A tryptophan on a loop of the glycine cleavage system H protein marked this binding site, with an exposed β-strand beside it and many charged side chains nearby. The binder was an 87-residue miniprotein. Nothing was measured at the bench: every structure and outcome here came from a prediction model.

Target sequence: MAEIKGYDMPDELYFHEEHSWARVEGTKVTVGMSDMFQKEAGDIVFVDLPEEEDDVEQGETCGKIQSRKWIGKLVAPVSGEIVEINEDLEDDTSLINSDPYGEGWILVIEAEDGDDLKEELGNLIHGDAVVDFVEAEIKKTEAEKAKA

Starting binder: MSEEEIEEVFRRMEEAYRMMEREFPPIMKIFGMKYYGPEENRLFLKLNRLQVAFARAKRRGEREALERVRREFEEFLREVERYLRRR

The predicted pose of the binder on its target:
Amino acid sequence: MAEIKGYDMPDELYFHEEHSWARVEGTKVTVGMSDMFQKEAGDIVFVDLPEEEDDVEQGETCGKIQSRKWIGKLVAPVSGEIVEINEDLEDDTSLINSDPYGEGWILVIEAEDGDDLKEELGNLIHGDAVVDFVEAEIKKTEAEKAKA
Amino acid sequence: MSEEEIEEVFRRMEEAYRMMEREFPPIMKIFGMKYYGPEENRLFLKLNRLQVAFARAKRRGEREALERVRREFEEFLREVERYLRRR
């Protein structure tokens, strides 16, 4: 488990640049939102998620995730069919804040083909690249706040 | 409310969301999230709560709640239109 500048970014996960994460177990991929996302967002108050059996493509916006201040989106980190939705989030969106990599999981995508999945994982942020990603995101944030 | 009418309300809610995204340029973007301003964000949150309430009413088969949320959504659209005219 890697902590970078106060953010928990587990080593085993793949990250999309829009801050969804992917945990891969064969061709099934569990998806949620990163610790960076939830810490900056604050209390999540709303989610609007796709339905089981919906198809998604890598990079596609497939949901809405909003806090009191921020309007966010869920971007599919990999392509496939949605086979499971975390129904607990209908009653308790705070799971995304309290346990972003565990009980705060959002949905499961099943990839159609394991070789295609492997290629798509190569487009995501993983391993040593995560440190640079976190640092770049922090710099962007500081630049945005300086404009206000 | 028929199934066809229910789908129409969902479609109109999505159209309102997309229209609001076009009309309210974000003033800050952090970690893939956008902030549009205090009043604009309030309007987005209000629409989102209506979307959730409508979906919940449909799932539970609650006819009166579906009609109530539809009326609240129509009032919401008028609120957005008034806001846009003043800016």

The binder laid a β-hairpin against that tryptophan, Trp70, and its Lys34 paired backbone to backbone with target Ile71. Its second helix ran across target Phe46 and Gln66. Each step mutated the best design so far, called the parent sequence.

Step 1 changed Ile30 to Glu, Asn41 to Tyr and Gln51 to Tyr, and scored far below the parent sequence. Ile30 had rested against target Trp70, Glu40 and Glu144, while Asn41 and Gln51 had supplied hydrogen bonds. The mutant could not be placed reliably on the target. Repulsion between glutamates was one possible cause, but no mutation was isolated.

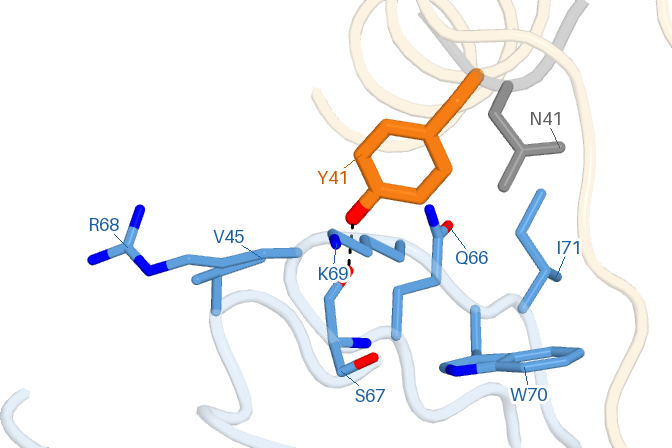
Asn41 to Tyr, with the old side chain gray, the new one orange, and target residues including Lys69 and Ile71 blue. In every panel, a dashed line is a polar contact in that particular model; the text counts only contacts that most of the models share.

In step 2, Phe31 to Leu had a positive predicted effect and was kept. Both side chains reached from the hairpin loop to target His19, Met36, Glu40 and Glu137. With the partners unchanged, the smaller, branched leucine may simply have fitted this patch better.

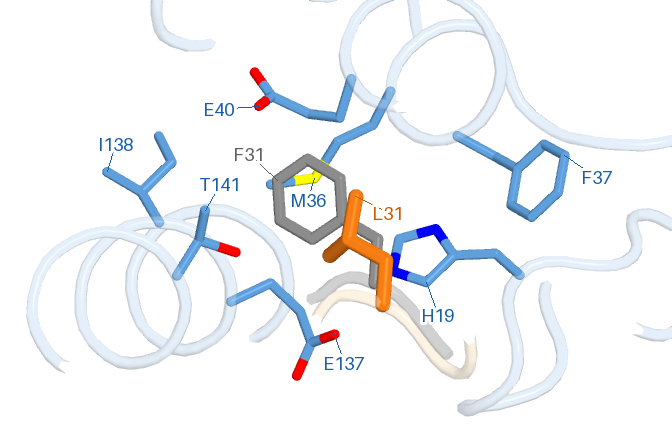
Phe31 to Leu among target His19, Met36, Glu40 and Glu137.

Step 3, Met28 to Glu, scored level with the parent sequence and was not retained. This first-strand position stayed against target Trp70 but traded contact with Glu144 for a salt bridge to Lys69, apparently an even exchange.

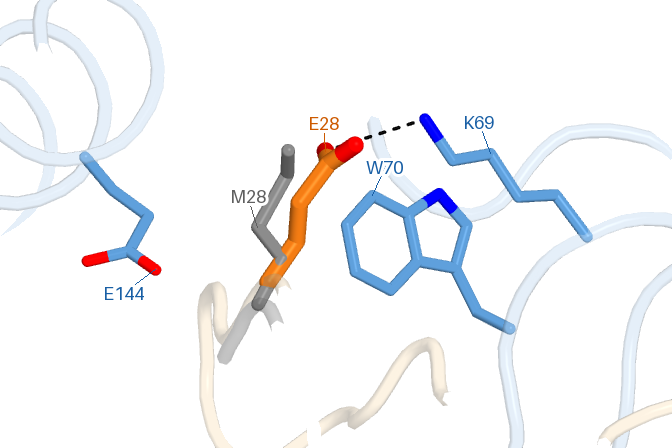
Met28 to Glu beside target Lys69, Trp70 and Glu144.

Ile30 to Val, step 4, was neutral in silico, so the parent sequence stood. Although a carbon shorter, valine still reached target Trp70, Thr141 and Glu144, suggesting that the extra carbon contributed little.

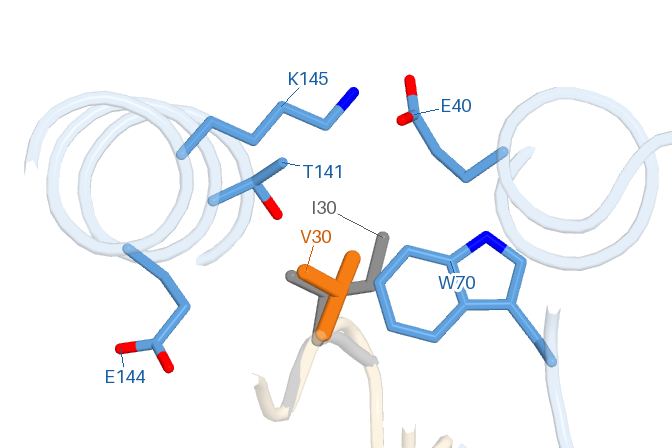
Ile30 to Val near target Trp70, Thr141 and Glu144.

Step 5 paired Tyr17 to Glu with Asn41 to His and outperformed the parent sequence in silico; both were carried forward. On the first helix, Glu17 turned simple contact with target Lys64 into a salt bridge. On the second, Asn41 had hydrogen-bonded to the backbone of target Lys69, whereas His41 also engaged the backbone of Ser67 and Arg68 and leaned on Trp70. Either the charge pairing or the fuller grip on the loop could have explained the gain.

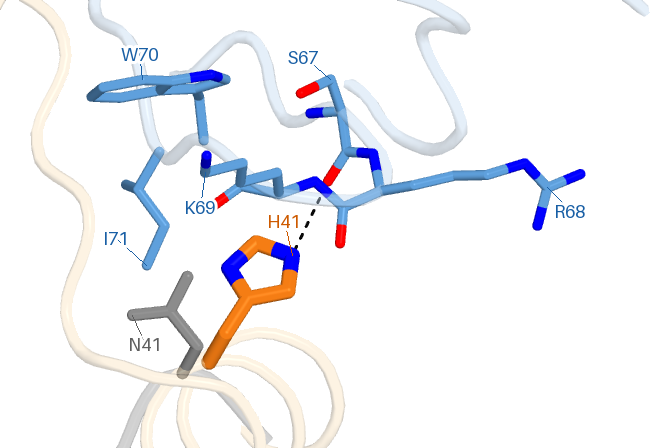
Asn41 to His along target Ser67, Arg68, Lys69 and Trp70.

Step 6 combined Met28 to Glu, Ile30 to Val and Ala55 to Arg, scored above the parent sequence, and replaced it. Glu28 again paired with target Lys69, and Val30 stayed on Trp70 and Thr141. Where alanine had made no lasting contact, Arg55 stretched from the second helix into a salt bridge with target Asp48. Binder Asn48 also gained a hydrogen bond to that aspartate, and binder Arg59 a salt bridge to target Glu51. Since the first two mutations had been neutral individually, Arg55 was a plausible cause, though it was not tested alone.

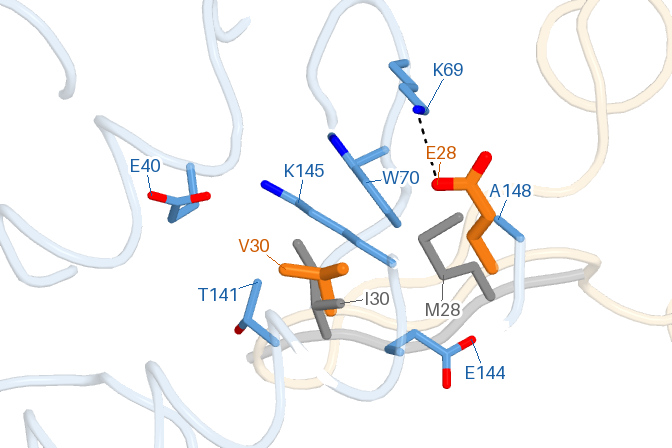
Ile30 to Val and Met28 to Glu beside target Lys69, Trp70 and Thr141.

For step 7, Leu31 to Ala with Met33 to Gly, the predicted effect was strongly negative. Met33, on the second strand, had nestled among target Phe37, Glu40, Ala41, Trp70 and Gly72; glycine only grazed this pocket. Ala31 no longer reached target Glu137. An emptied pocket and a more flexible strand were both likely costs.

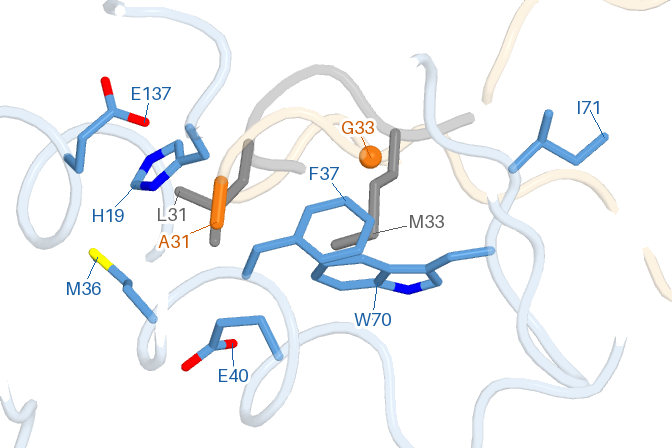
Leu31 to Ala and Met33 to Gly facing target His19, Phe37, Trp70 and Glu137.

Step 8 introduced His41 to Tyr, Arg49 to Met and Arg56 to Lys, which together underperformed in silico. Tyr41 kept the hydrogen bond to the backbone of target Ser67 but lost those to Arg68 and Lys69. Met49 preserved contact with target Phe46, while Lys56 gave up the salt bridge to target Glu90. The looser hold on the loop may have mattered, but the effects could not be separated.

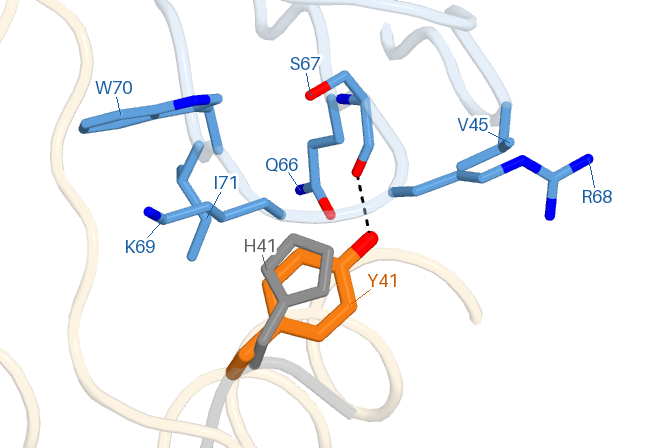
His41 to Tyr near target Ser67, Arg68, Lys69 and Ile71.

Leu45 to Tyr alone, step 9, scored below the parent sequence. Leucine had lain against target Phe46 and Gln66, whereas tyrosine met Val45 and Phe46. Further along the helix, binder Asn48 let go of target Asp48, and binder Arg59 of target Glu51, as though the bulky ring had nudged the helix aside.

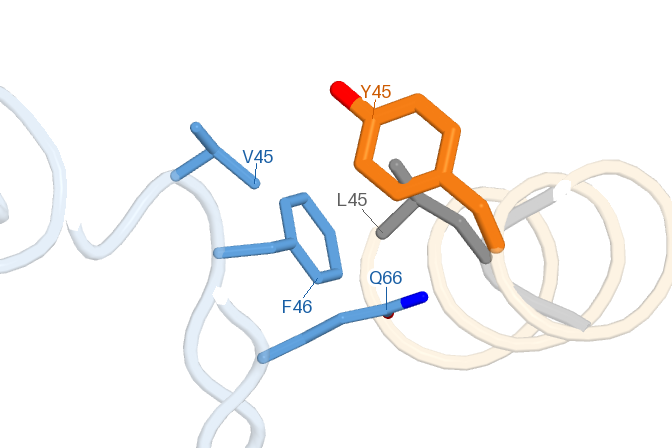
Leu45 to Tyr beside target Val45, Phe46 and Gln66.

Step 10 changed Met33 to Val and underperformed severely in silico. No dependable arrangement of the complex emerged. Valine is hydrophobic and suits strands, so the likely problem was reach: like glycine, it was too short to replace methionine between target Phe37 and Trp70.

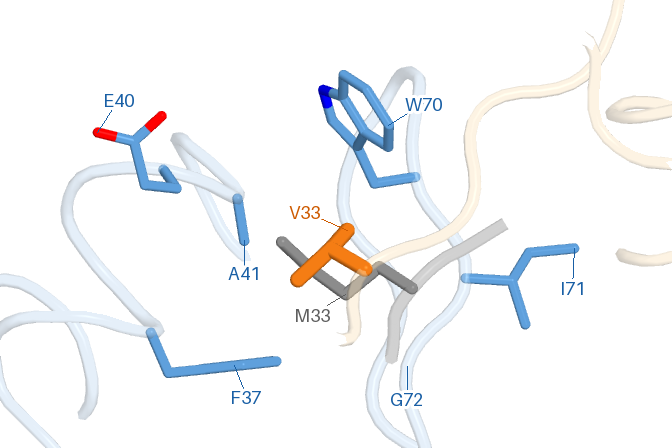
Met33 to Val among target Phe37, Ala41, Trp70 and Gly72.

With Arg59 to Lys in step 11, the predicted effect was negligible, and arginine stayed. The salt bridge to target Glu51 faded to a glancing contact, implying that this pair added little.

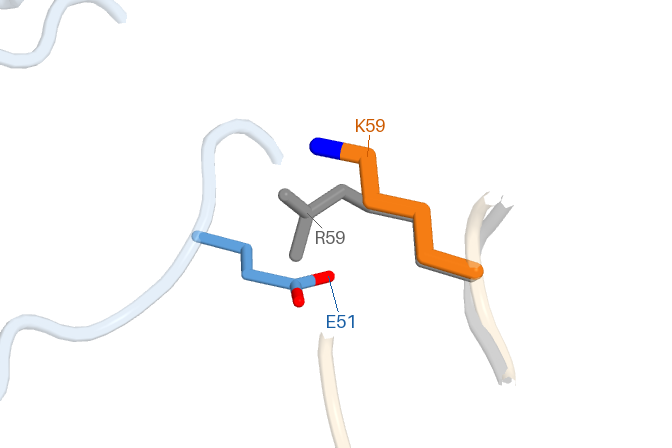
Arg59 to Lys opposite target Glu51.

Step 12 joined Leu45 to Tyr with Arg56 to Met, and the predicted effect was negative. Tyr45 lost target Gln66, Met56 lost target Glu90, and binder Asn48 exchanged its hydrogen bonds to target Asp48 and Gln66 for one to Lys64. The disturbance resembled that seen with the tyrosine alone.

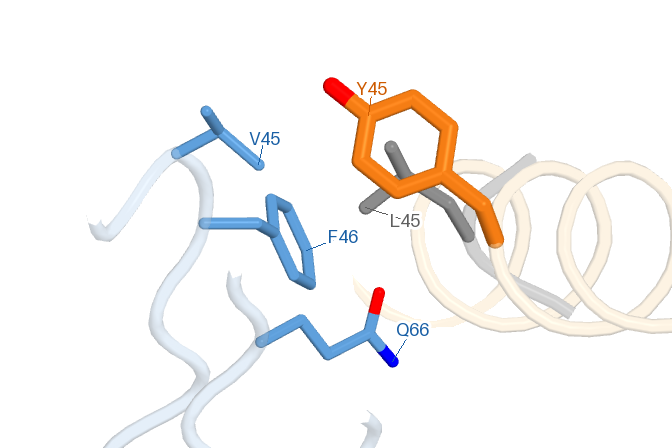
Leu45 to Tyr with target Val45, Phe46 and Gln66.

Arg56 to His and Arg59 to His, step 13, scored about even with the parent sequence and were not adopted. The salt bridges to target Glu90 and Glu51 both disappeared. Such peripheral pairs probably contributed little because water competes well for exposed charges.

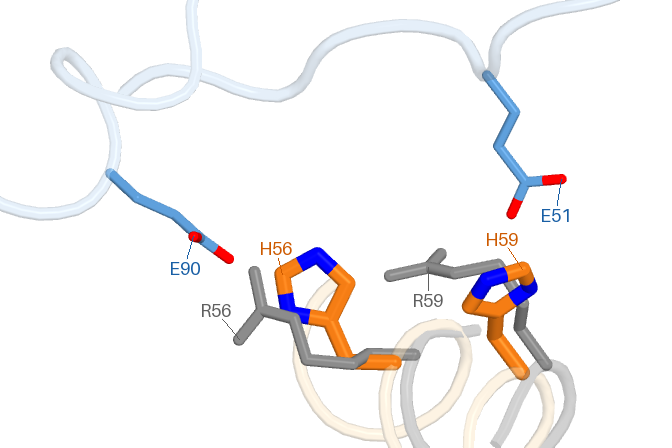
Arg56 to His and Arg59 to His near target Glu90 and Glu51.

Step 14 made Lys29 to Val, Leu31 to Phe and Tyr35 to Arg, and scored below the parent sequence. Val29 kept the backbone hydrogen bond to target Glu144, and Phe31 reversed the favorable mutation of step 2. Arg35 still lay against target Trp70 and Lys69, but now set a positive charge beside that lysine, whose salt bridge with binder Glu28 was lost. Both the reversal and the repulsion may have contributed.

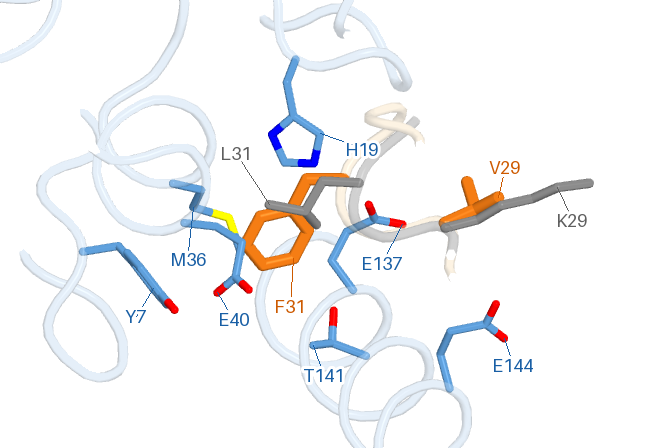
Leu31 to Phe and Lys29 to Val near target His19, Met36, Glu137 and Glu144.

Step 15, Arg56 to Met alone, made no appreciable predicted difference and was not kept. Losing the salt bridge to target Glu90 was again tolerated, which pointed to Tyr45 as the liability in step 12.

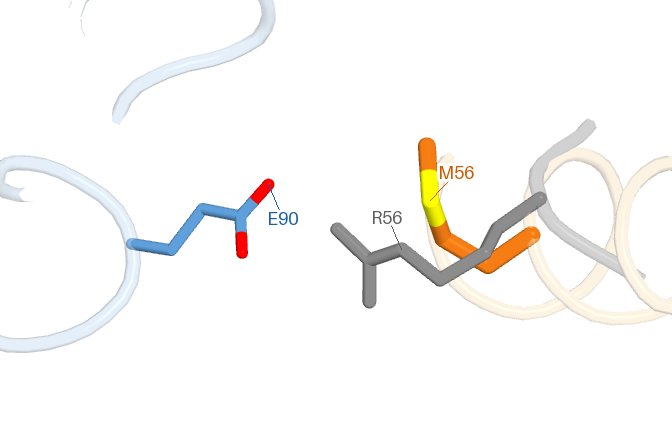
Arg56 to Met opposite target Glu90.

In step 16, Leu31 to His with Asn48 to Tyr underperformed in silico. His31 retained leucine's neighbors and added a hydrogen bond to target Glu137. Tyr48 spread onto target Lys64 and Ile71 but forfeited the hydrogen bonds to Asp48 and Gln66. That loss, or the cost of partly burying a polar histidine, could have outweighed the new contacts.

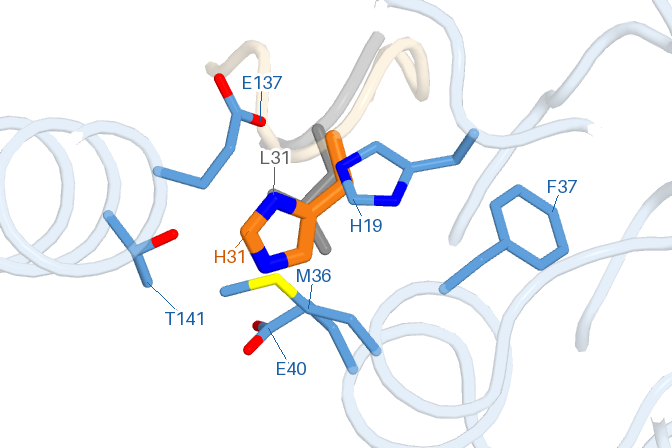
Leu31 to His among target His19, Met36, Glu40 and Glu137.

The best design was therefore that of step 6, which scored far above the start. It carried Tyr17 to Glu, Met28 to Glu, Ile30 to Val, Phe31 to Leu, Asn41 to His and Ala55 to Arg, and its interface was predicted with confidence.

Final binder: MSEEEIEEVFRRMEEAERMMEREFPPIEKVLGMKYYGPEEHRLFLKLNRLQVAFRRAKRRGEREALERVRREFEEFLREVERYLRRR

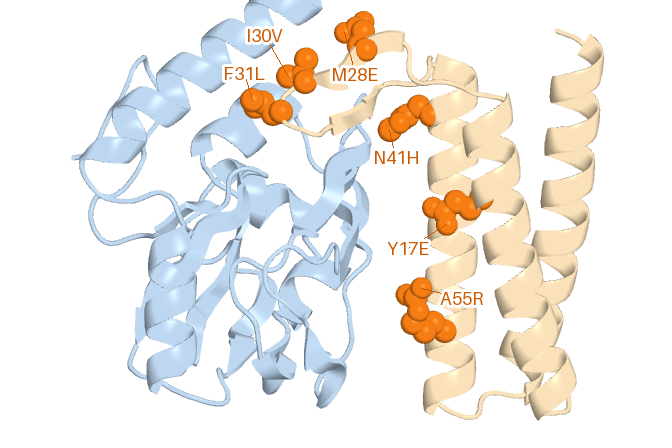
The final complex, with the target pale blue, the binder pale orange and the mutated side chains as orange spheres.

Overall, the predictions favored a hairpin paired with target Ile71 and gathered around Trp70. Binder position 33 called for a long, flexible hydrophobic side chain such as methionine. Leucine was preferred to phenylalanine at 31, while isoleucine or valine served at 30. On the second helix, the favored design had histidine at 41 to bond with the target loop's backbone, a compact leucine at 45, and a small polar asparagine at 48.

It also set binder Glu17, Glu28 and Arg55 against the opposite charges of target Lys64, Lys69 and Asp48, although none was shown to help alone; the salt bridges from binder positions 56 and 59 appeared dispensable. The predictions argued most clearly against shortening position 33 or putting tyrosine at 45. From combined mutations only, they also cautioned against glutamate at 30, arginine at 35 and tyrosine at 41 or 48.